# Mutating a nanobody against a Nocardia immunity protein

The target is a contact-dependent growth inhibition system immunity protein from Nocardia.

Target sequence: MLESDASIEQLEGRWPESDPDASRLIRVVHGLRRLPISALTAEDLRILLGQREAVSAVLPRALDLIDADPLTSGDMYPGDLLVVVLRLGEAGALNSKDIDRLRVAIERIRQIDDGSVVGEIWERAASLGIA

Starting nanobody, numbered sequentially along the chain: EVQLVESGGGLVQPGGSLRLSCAASGFTHRLYFRAWFRQAPGKEREFVAESYNDRIKNYGASVVGRFTMSRDDSKNTVYLQMNSLRAEDTAVYYCAAATYVTASDDLDYWGQGTLVTVSS

Modelled complex:
């Protein structure tokens, strides 16, 4: 039996119970905080990082997925996870090593892009100085 | 286009059980978010259950502990197992879905409903 993986809740502490009138987005975030980080999917990570939740805890996994496939996607479009991480970079939430990993990802996409990659990837990469 | 079809409603005695099904078809994006609502005559629609990716489930206070939601993604179907039914559970039950999570609480797709009557 493998040891249980840590959840965000285990690393950062339990949140108070959500307001009964909380939005679906908030209710989903509360639930995601209780799952093992190793079990979070690309869509789960897109949601969390889009809300700036637990960035230090989950960013490494998001970057690992992006390293494996830069166009890995949640539920929206190819590369939607990368877009959220690029937005974090623009907001100053990434260190230089993280930015270097994104530069590699952008170069890999450029080598395989047939014109179908969403424009936001290029716009945000340019904003960061990596495209 | 996306269609959601509920089934499994009917007449049941208090303390009984029913299993509702909601089959989805016509979607081009995976329906990660599935939910059940109900509406009793003359009352506002009430949240019953929701499932995000079958790993995060939430239930309304009036049904928690008695109702269980599950999914079978190979059949694009969600289920609502309703146990220990009470007269207060009498309602038309609707399933609903969304393709992804956004800031909006709107659900994109709704079924036509299935009637559950709990009566002795």
């Amino acid at each position: 039996m493998l040891e249980s993986d840590a959840s965000i809740e285990q690393l950062e502490g339990r949140w108070p119970e959500s307001d009964p009138d909380a939005s679906r987005l908030i209710r989903v975030v509360h639930g995601l905080r209780r799952l093992p980080i190793s079990a979070l999917t690309a869509e789960d990570l897109r949601i969390l990082l889009g809300q700036r939740e637990a960035v230090s805890a989950v960013l490494p996994r998001a970057l690992d997925l992006i390293d494996a496939d830069p166009l890995t996607s949640g539920d929206m479009y190819p590369g939607d996870l990368l877009v959220v991480v690029l937005r974090l970079g623009e907001a100053g939430a990434l260190n230089s090593k993280d930015i270097d990993r994104l530069r590699v990802a952008i170069e890999r996409i450029r080598q395989i892009d047939d014109g179908s990659v969403v424009g936001e990837i290029w716009e945000r990469a340019a904003s960061l100085g990596i495209a | 286009e996306v269609q959601l079809v509920e089934s499994g409603g009917g007449l049941v005695q208090p303390g009984g059980s029913l299993r509702l099904s909601c089959a989805a078809s016509g979607f081009t994006h995976r329906l990660y978010f599935r939910a059940w609502f109900r509406q009793a005559p003359g009352k506002e629609r009430e949240f019953v259950a929701e499932s995000y990716n079958d790993r995060i489930k939430n239930y309304g206070a009036s049904v928690v502990g008695r109702f269980t939601m599950s999914r079978d993604d190979s059949k694009n179907t969600v289920y609502l197992q309703m146990n220990s039914l009470r007269a207060e559970d009498t309602a038309v039950y609707y399933c609903a879905a969304a393709t992804y999570v956004t800031a909006s609480d709107d659900l994109d797709y709704w079924g036509q409903g299935t009637l559950v009557t709990v009566s002795s």

All structures and binding effects here are computed predictions, not measurements.

## Round 1: Lys57 and Ala98

The mutations are lysine 57 to leucine in CDR2 and alanine 98 to valine in CDR3. Lys57 has no lasting target contact, and Ala98 only grazes target Arg24.

The variant ranks far lower, so the starting design remains the parent. No reliable binding mode emerges, which such sparse contacts do not explain.

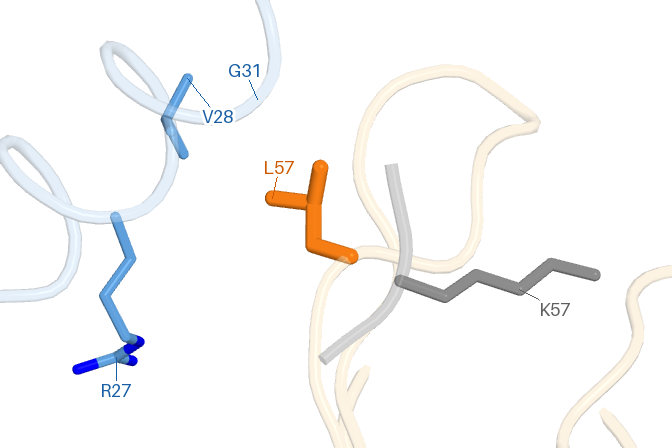
Lysine 57 to leucine with target Arg27, Val28 and Gly31, showing the old side chain in gray, the new in orange and target residues in blue. These views use one predicted model apiece and draw its polar contacts as dashes; the text follows the consensus of the predictions, so the two can differ.

## Round 2: Tyr32 and Leu107

This round changes tyrosine 32 to histidine in CDR1 and leucine 107 to isoleucine in CDR3. Tyr32 lies against target Asp75 and hydrogen-bonds to it, while Leu107 brushes target Arg24.

The pair is predicted to improve binding and becomes the parent. Both new residues keep the old contacts. Binder Tyr100 now meets target Asp75, while binder Arg55 loses a salt bridge to target Asp44 and binder Val101 a backbone hydrogen bond to target Arg46. The smaller histidine may suit this acidic patch, but neither mutation is tested alone.

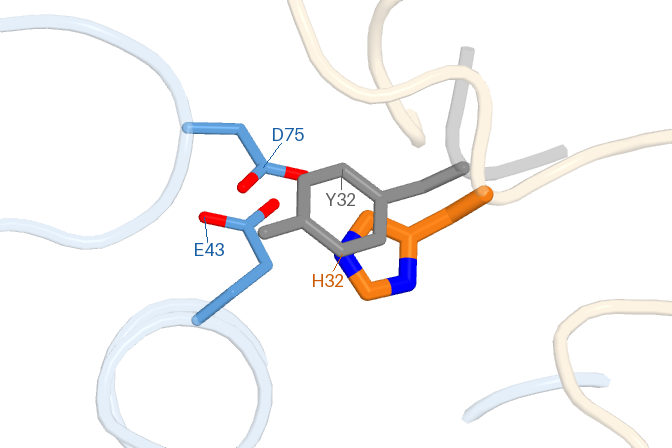
Tyrosine 32 to histidine, with target Glu43 and Asp75.

## Round 3: Ile56 and Thr102

Next come isoleucine 56 to glutamine in CDR2 and threonine 102 to tryptophan in CDR3. Ile56 rests on target Gly31, Leu32 and Leu35, and Thr102 just reaches target Leu25.

Predicted affinity falls sharply, and the parent stays. The complex cannot be placed reliably. A polar amide may suit the leucine patch poorly, or tryptophan may be too bulky.

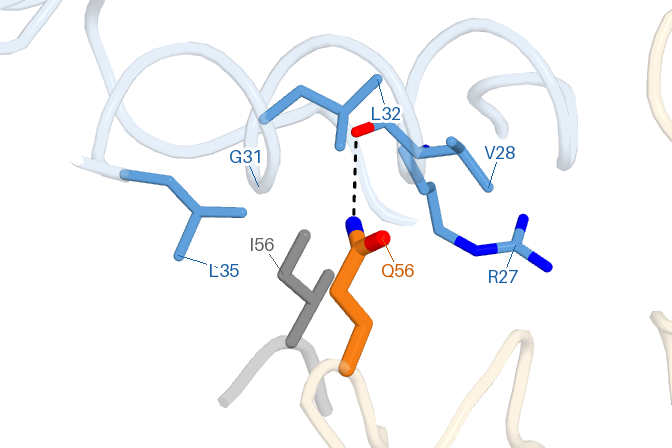
Isoleucine 56 to glutamine, with target Gly31, Leu32 and Leu35.

## Round 4: Tyr52 and Asn58

CDR2 takes tyrosine 52 to threonine and asparagine 58 to threonine. Tyr52 packs against target Val28 and Ile47 and hydrogen-bonds to target Asp44. Asn58 skims target Arg27.

The result is a large predicted loss, with no dependable pose. Threonine is probably too short to cover these helical hydrophobic residues and also reach the aspartate.

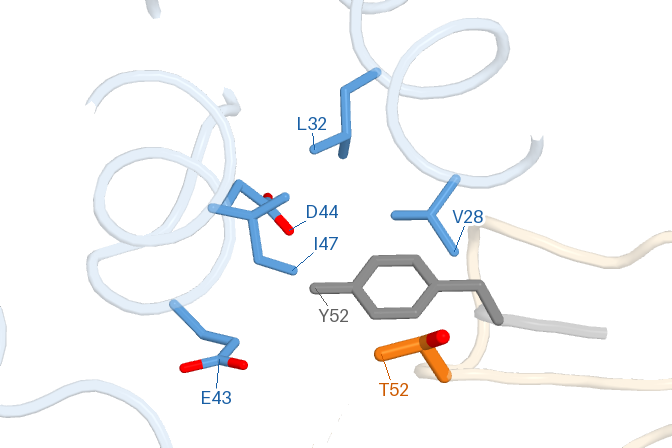
Tyrosine 52 to threonine, with target Val28, Asp44 and Ile47.

## Round 5: Arg30 and Arg55

The mutations are arginine 30 to asparagine in CDR1 and arginine 55 to glutamate in CDR2. Arg30 grazes target Asp75, and Arg55 leans on target Leu35.

This is predicted to be very damaging, and the pose becomes uncertain. Removing positive charge and adding a carboxylate may be unfavorable near target Asp44 and Asp75.

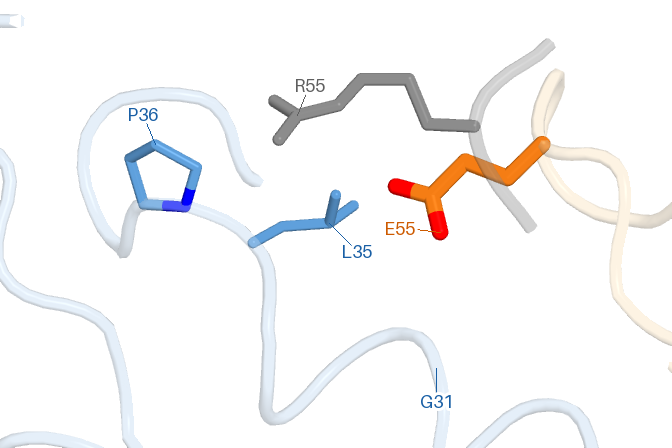
Arginine 55 to glutamate, overlaid on the parent's pose, with target Gly31, Leu35 and Pro36.

## Round 6: Arg30 and His32

This round combines arginine 30 to lysine with histidine 32 to tyrosine. Arg30 is marginal to target Asp75, whereas His32 both packs against it and hydrogen-bonds to it.

The variant ranks lower and is dropped. Lys30 makes no persistent contact, and Tyr32 keeps the packing without the hydrogen bond. That loss may outweigh new contacts elsewhere, including a hydrogen bond from binder Arg55 to the backbone of target Ala39.

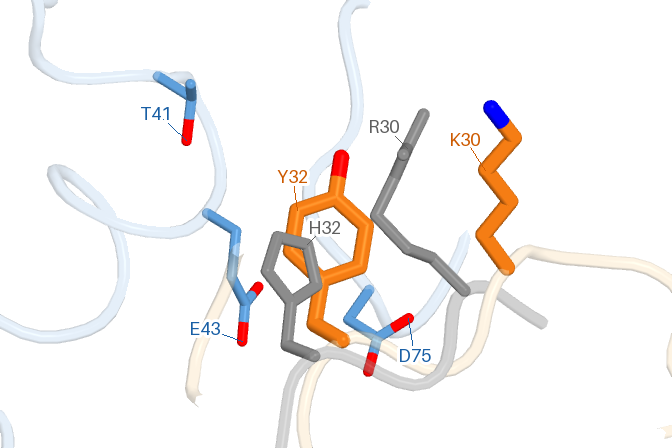
Histidine 32 to tyrosine and arginine 30 to lysine, with target Thr41, Glu43 and Asp75.

## Round 7: Tyr52 and Asp106

Here tyrosine 52 to proline accompanies aspartate 106 to tyrosine in CDR3. Tyr52 spans target Val28, Asp44 and Ile47, and the backbone of Asp106 hydrogen-bonds to target Arg24.

The pair is predicted to impair binding severely, leaving no credible complex. Proline lacks tyrosine's reach and hydroxyl and may distort CDR2, though the bulky Tyr106 could also contribute.

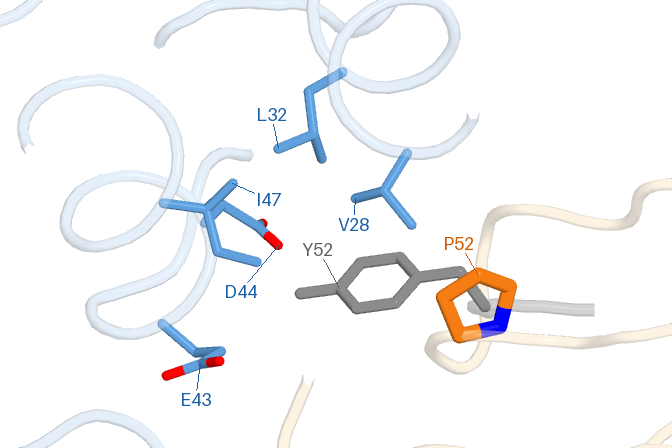
Tyrosine 52 to proline, with target Val28, Asp44 and Ile47.

## Round 8: Arg30 and Ile56

The mutations are arginine 30 to asparagine and isoleucine 56 to threonine. Arg30 brushes target Asp75, and Ile56 covers target Gly31, Leu32 and Leu35.

Predicted affinity falls. Asn30 still brushes the aspartate, but Thr56 reaches only the glycine. Losing the leucine contacts is the likely cost, even though binder Arg55 regains its salt bridge to target Asp44. Since Asn30 permits a defined pose here, Glu55 becomes the main suspect in round 5.

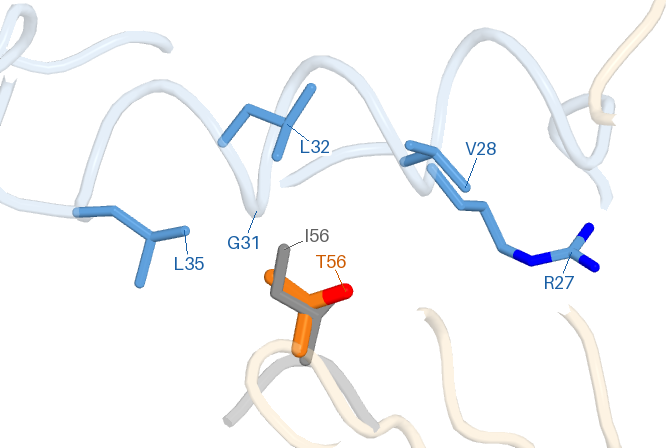
Isoleucine 56 to threonine, with target Gly31, Leu32 and Leu35.

## Round 9: Tyr52 and Ala103

Next are tyrosine 52 to isoleucine and, in CDR3, alanine 103 to threonine. Tyr52 engages target Val28, Asp44 and Ile47, while Ala103 lightly touches target Ser23 and Leu25.

The variant ranks far below the parent and has no trustworthy pose. Hydrophobicity alone may be insufficient at binder position 52, since isoleucine offers neither ring nor hydroxyl.

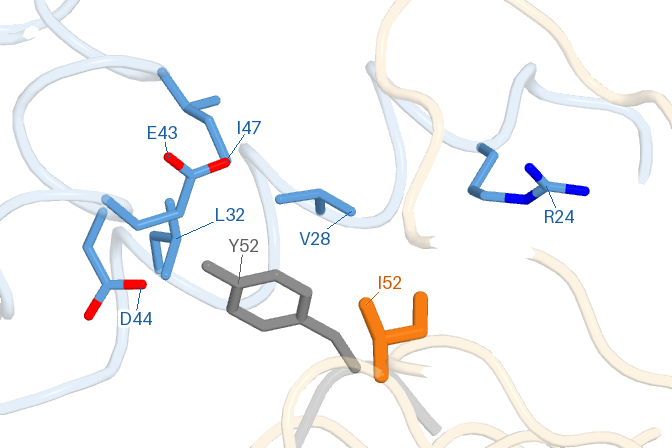
Tyrosine 52 to isoleucine, with target Val28, Asp44 and Ile47.

## Round 10: Tyr52 and Arg55

This round pairs tyrosine 52 to lysine with arginine 55 to serine. Tyr52 contacts target Val28, Asp44 and Ile47, and Arg55 lies along target Leu35.

A large predicted loss follows, with the binding mode unresolved. Lysine could in principle pair with the aspartate, but both mutations probably sacrifice packing surface.

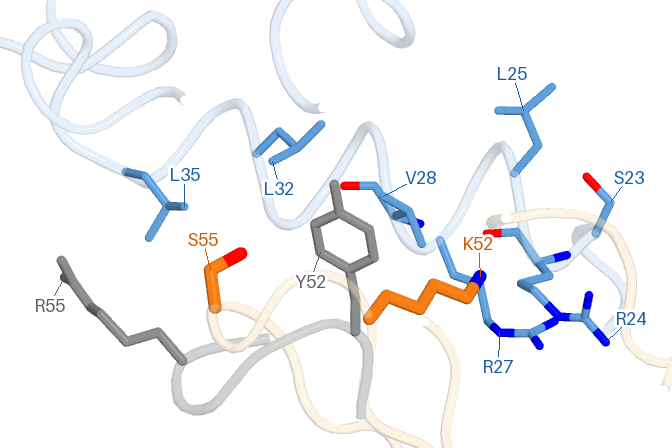
Tyrosine 52 to lysine and arginine 55 to serine, overlaid on the parent's pose, with target Val28, Leu32 and Leu35.

## Round 11: His32 and Asp105

The mutations are histidine 32 to arginine and, in CDR3, aspartate 105 to tryptophan. His32 hydrogen-bonds to target Asp75. Asp105 sits against target Ser23 and makes backbone-mediated hydrogen bonds with target Arg24.

Predicted affinity drops steeply, and no convincing pose remains. Tryptophan may crowd the target backbone, or arginine may be too long for histidine's site despite its favorable charge.

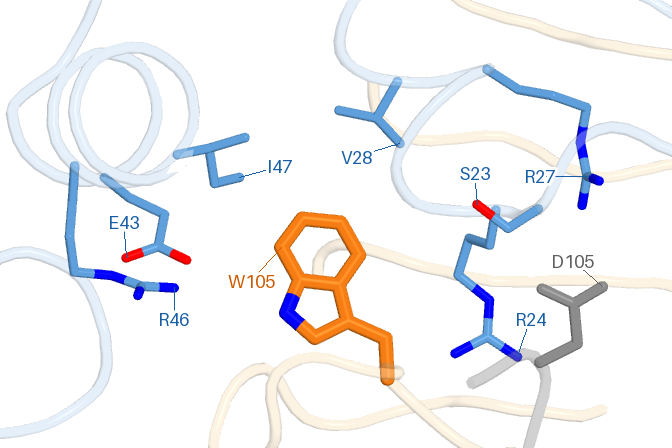
Aspartate 105 to tryptophan, overlaid on the parent's pose, with target Ser23, Arg24 and Arg27.

## Round 12: His32 and Ser104

Here histidine 32 to valine joins serine 104 to valine in CDR3. His32 packs and hydrogen-bonds at target Asp75, and Ser104 skims target Arg24.

The pair is predicted to impair binding. Val32 keeps only the packing, and Val104 stays peripheral. Binder Ile56 loses target Leu35, while binder Asp105 gains packing against target Arg24. As in round 6, the missing hydrogen bond is a plausible cause.

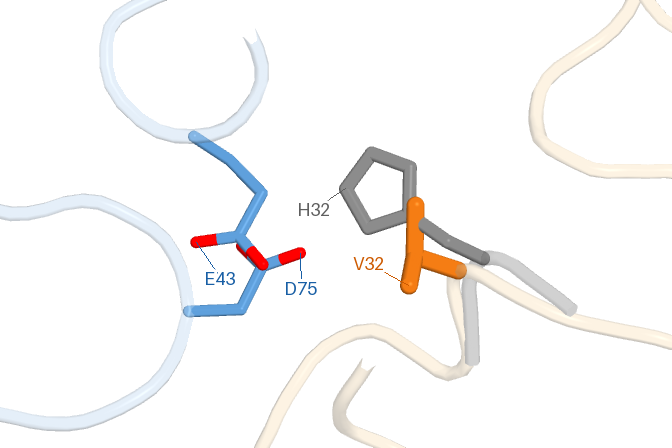
Histidine 32 to valine, with target Glu43 and Asp75.

## Round 13: Arg55 and Asn58

CDR2 takes arginine 55 to proline and asparagine 58 to aspartate. Arg55 rests on target Leu35, and Asn58 just reaches target Arg27.

The variant ranks lower. Contacts are essentially unchanged, with no salt bridge from Asp58, so they do not explain the result. Proline might strain the loop.

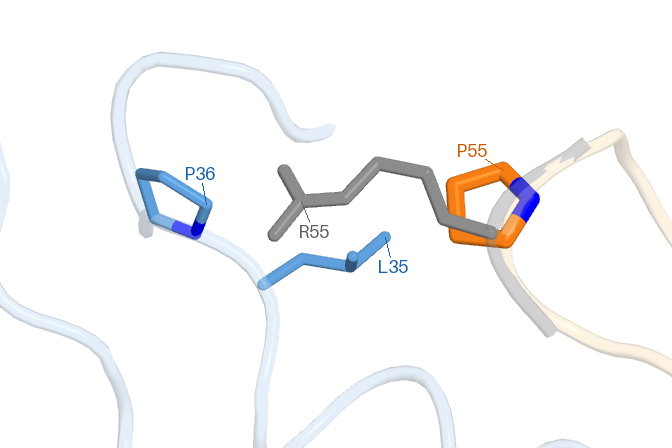
Arginine 55 to proline, with target Leu35 and Pro36.

## Round 14: Phe33 and Arg55

The mutations are phenylalanine 33 to asparagine in CDR1 and arginine 55 to glycine. Phe33 lies against target Arg24, and Arg55 against target Leu35.

Together they are predicted to be highly damaging, and the nanobody finds no reliable placement. Both probably remove useful packing, and glycine may also loosen CDR2.

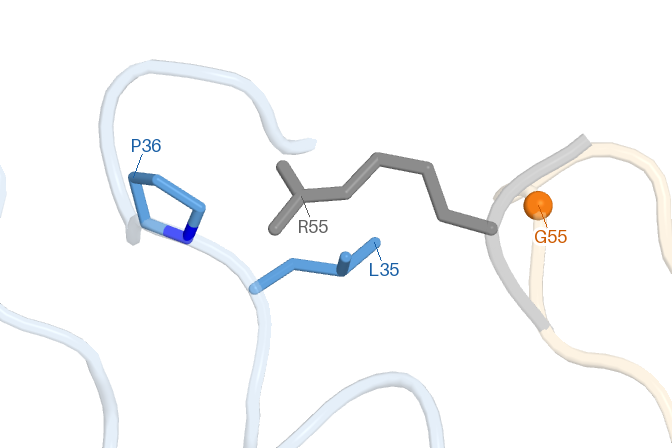
Arginine 55 to glycine, overlaid on the parent's pose, with target Leu35 and Pro36.

## Round 15: Tyr52 and Val101

This round combines tyrosine 52 to lysine with valine 101 to alanine in CDR3. Both old residues contact target Val28 and Ile47. Tyr52 also bonds to target Asp44, and Val101 touches target Leu25.

The variant ranks far lower, without a well-defined complex. The mutations likely uncover the same hydrophobic patch from both sides.

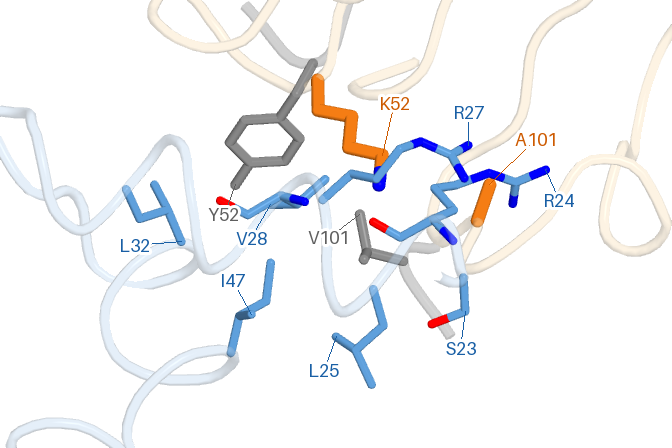
Tyrosine 52 to lysine and valine 101 to alanine, overlaid on the parent's pose, with target Leu25, Val28 and Ile47.

## Round 16: Arg55 and Asn58

Next come arginine 55 to isoleucine and asparagine 58 to arginine. In the parent, still the round 2 design, Arg55 leans on target Leu35 and Asn58 grazes target Arg27.

This is a predicted gain, and both mutations are carried forward. Ile55 keeps the leucine contact, and Arg58 packs against target Arg27 despite their like charges. Binder Ile56 loses target Leu35, and binder Asp105 gains packing on target Arg24. Isoleucine may match the leucine better, or arginine's added surface may outweigh repulsion; the effects are not separated.

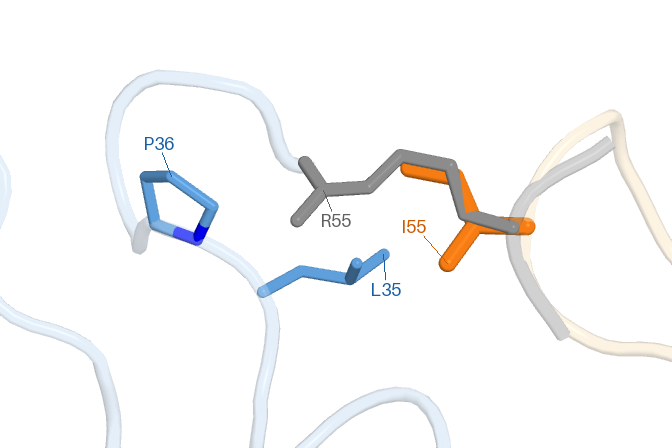
Arginine 55 to isoleucine, with target Leu35 and Pro36.

## Round 17: Phe33 and Tyr100

The mutations are phenylalanine 33 to tyrosine and, in CDR3, tyrosine 100 to valine. Phe33 contacts target Arg24, and Tyr100 rests on target Met76.

Predicted affinity rises greatly, making this the parent. Tyr33 keeps the arginine contact. Val100 takes over target Leu25 and Ile47 from binder Val101, which also leaves target Val28, and the Val100 backbone hydrogen-bonds to target Arg46.

Binder His32 adds a backbone hydrogen bond to target Asp75, while binder Tyr52 gains packing on target Glu43 and a bond to the backbone of target Asp44. The smaller valine may let CDR3 reseat more snugly, although Tyr33 could share the credit.

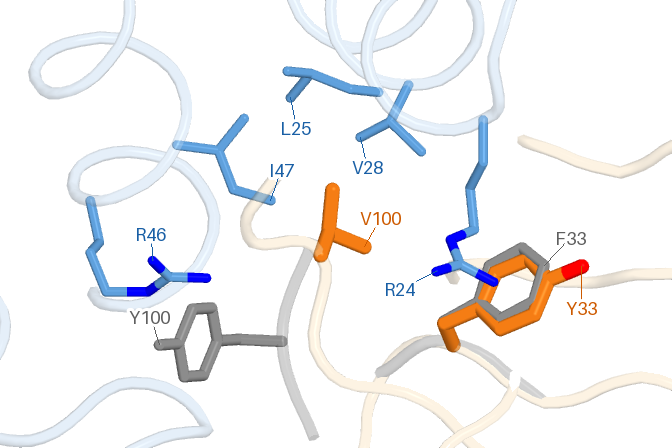
Tyrosine 100 to valine and phenylalanine 33 to tyrosine, with the old binder overlaid on the new pose, beside target Arg24, Leu25, Arg46 and Ile47.

## Round 18: Thr99 and Asp106

CDR3 takes threonine 99 to arginine and aspartate 106 to glutamine. Thr99 touches target Met76, and the Asp106 backbone hydrogen-bonds to target Arg24.

The pair is predicted to be tolerated, ranking about level, and the parent is kept. Arg99 retains the methionine contact and adds backbone-mediated bonds with target Arg24 and Asp75, while binder Val100 gains packing on target Arg24. These additions bring no clear advantage. Gln106 preserves the old bond, presumably because it uses the main chain.

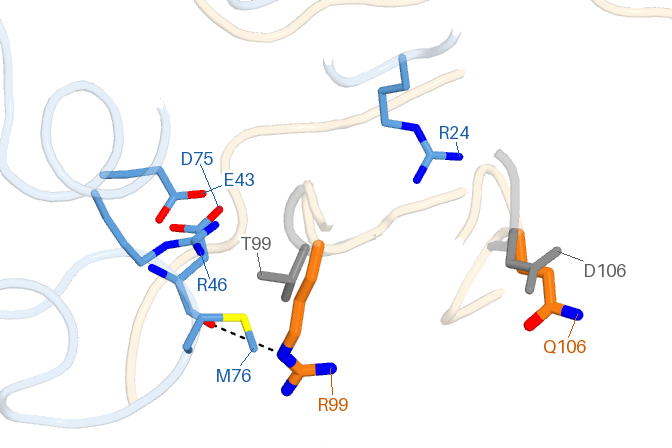
Threonine 99 to arginine and aspartate 106 to glutamine, with target Arg24, Asp75 and Met76.

## What this target wants from a binder

The best design comes from round 17 and ranks far higher than the start, with a confidently predicted interface. Its new residues are His32, Tyr33, Ile55, Arg58, Val100 and Ile107.

Final sequence: EVQLVESGGGLVQPGGSLRLSCAASGFTHRLHYRAWFRQAPGKEREFVAESYNDIIKRYGASVVGRFTMSRDDSKNTVYLQMNSLRAEDTAVYYCAAATVVTASDDIDYWGQGTLVTVSS

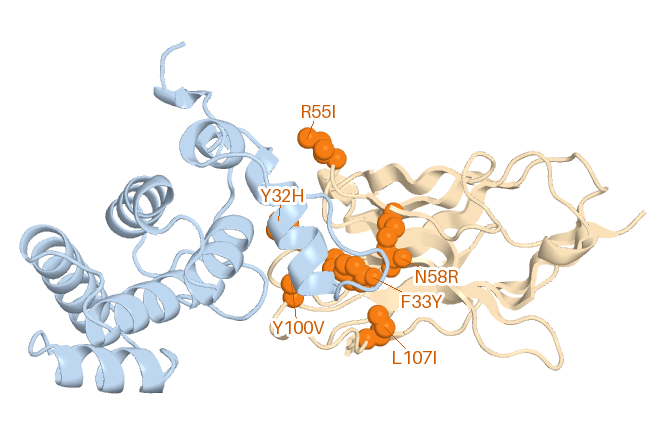
The final complex, with the target in pale blue, the binder in pale orange and side chains that differ from the start as orange spheres.

The predictions favor hydrophobic coverage of the target's helices and adjoining loop. That means binder Tyr52 on target Val28 and Ile47 with a hydrogen bond to Asp44, a compact binder Val100 on target Leu25 and Ile47, and binder Ile55 and Ile56 across target Gly31, Leu32 and Leu35.

Around this core, they favor a hydrogen-bonding histidine at binder position 32 for target Asp75, and an aromatic ring at binder position 33 for target Arg24. Binder Asp105 and the backbone of Asp106 also hold that arginine. Binder Glu50 forms a salt bridge with target Arg27, with binder Arg58 alongside.

The predictions disfavor replacing binder Tyr52, since every variant lacking it ranks far lower. They also argue against polar residues at binder position 56, glutamate at 55, and tryptophan at 102 or 105. Because all mutations come in pairs, these single-position preferences remain inferences.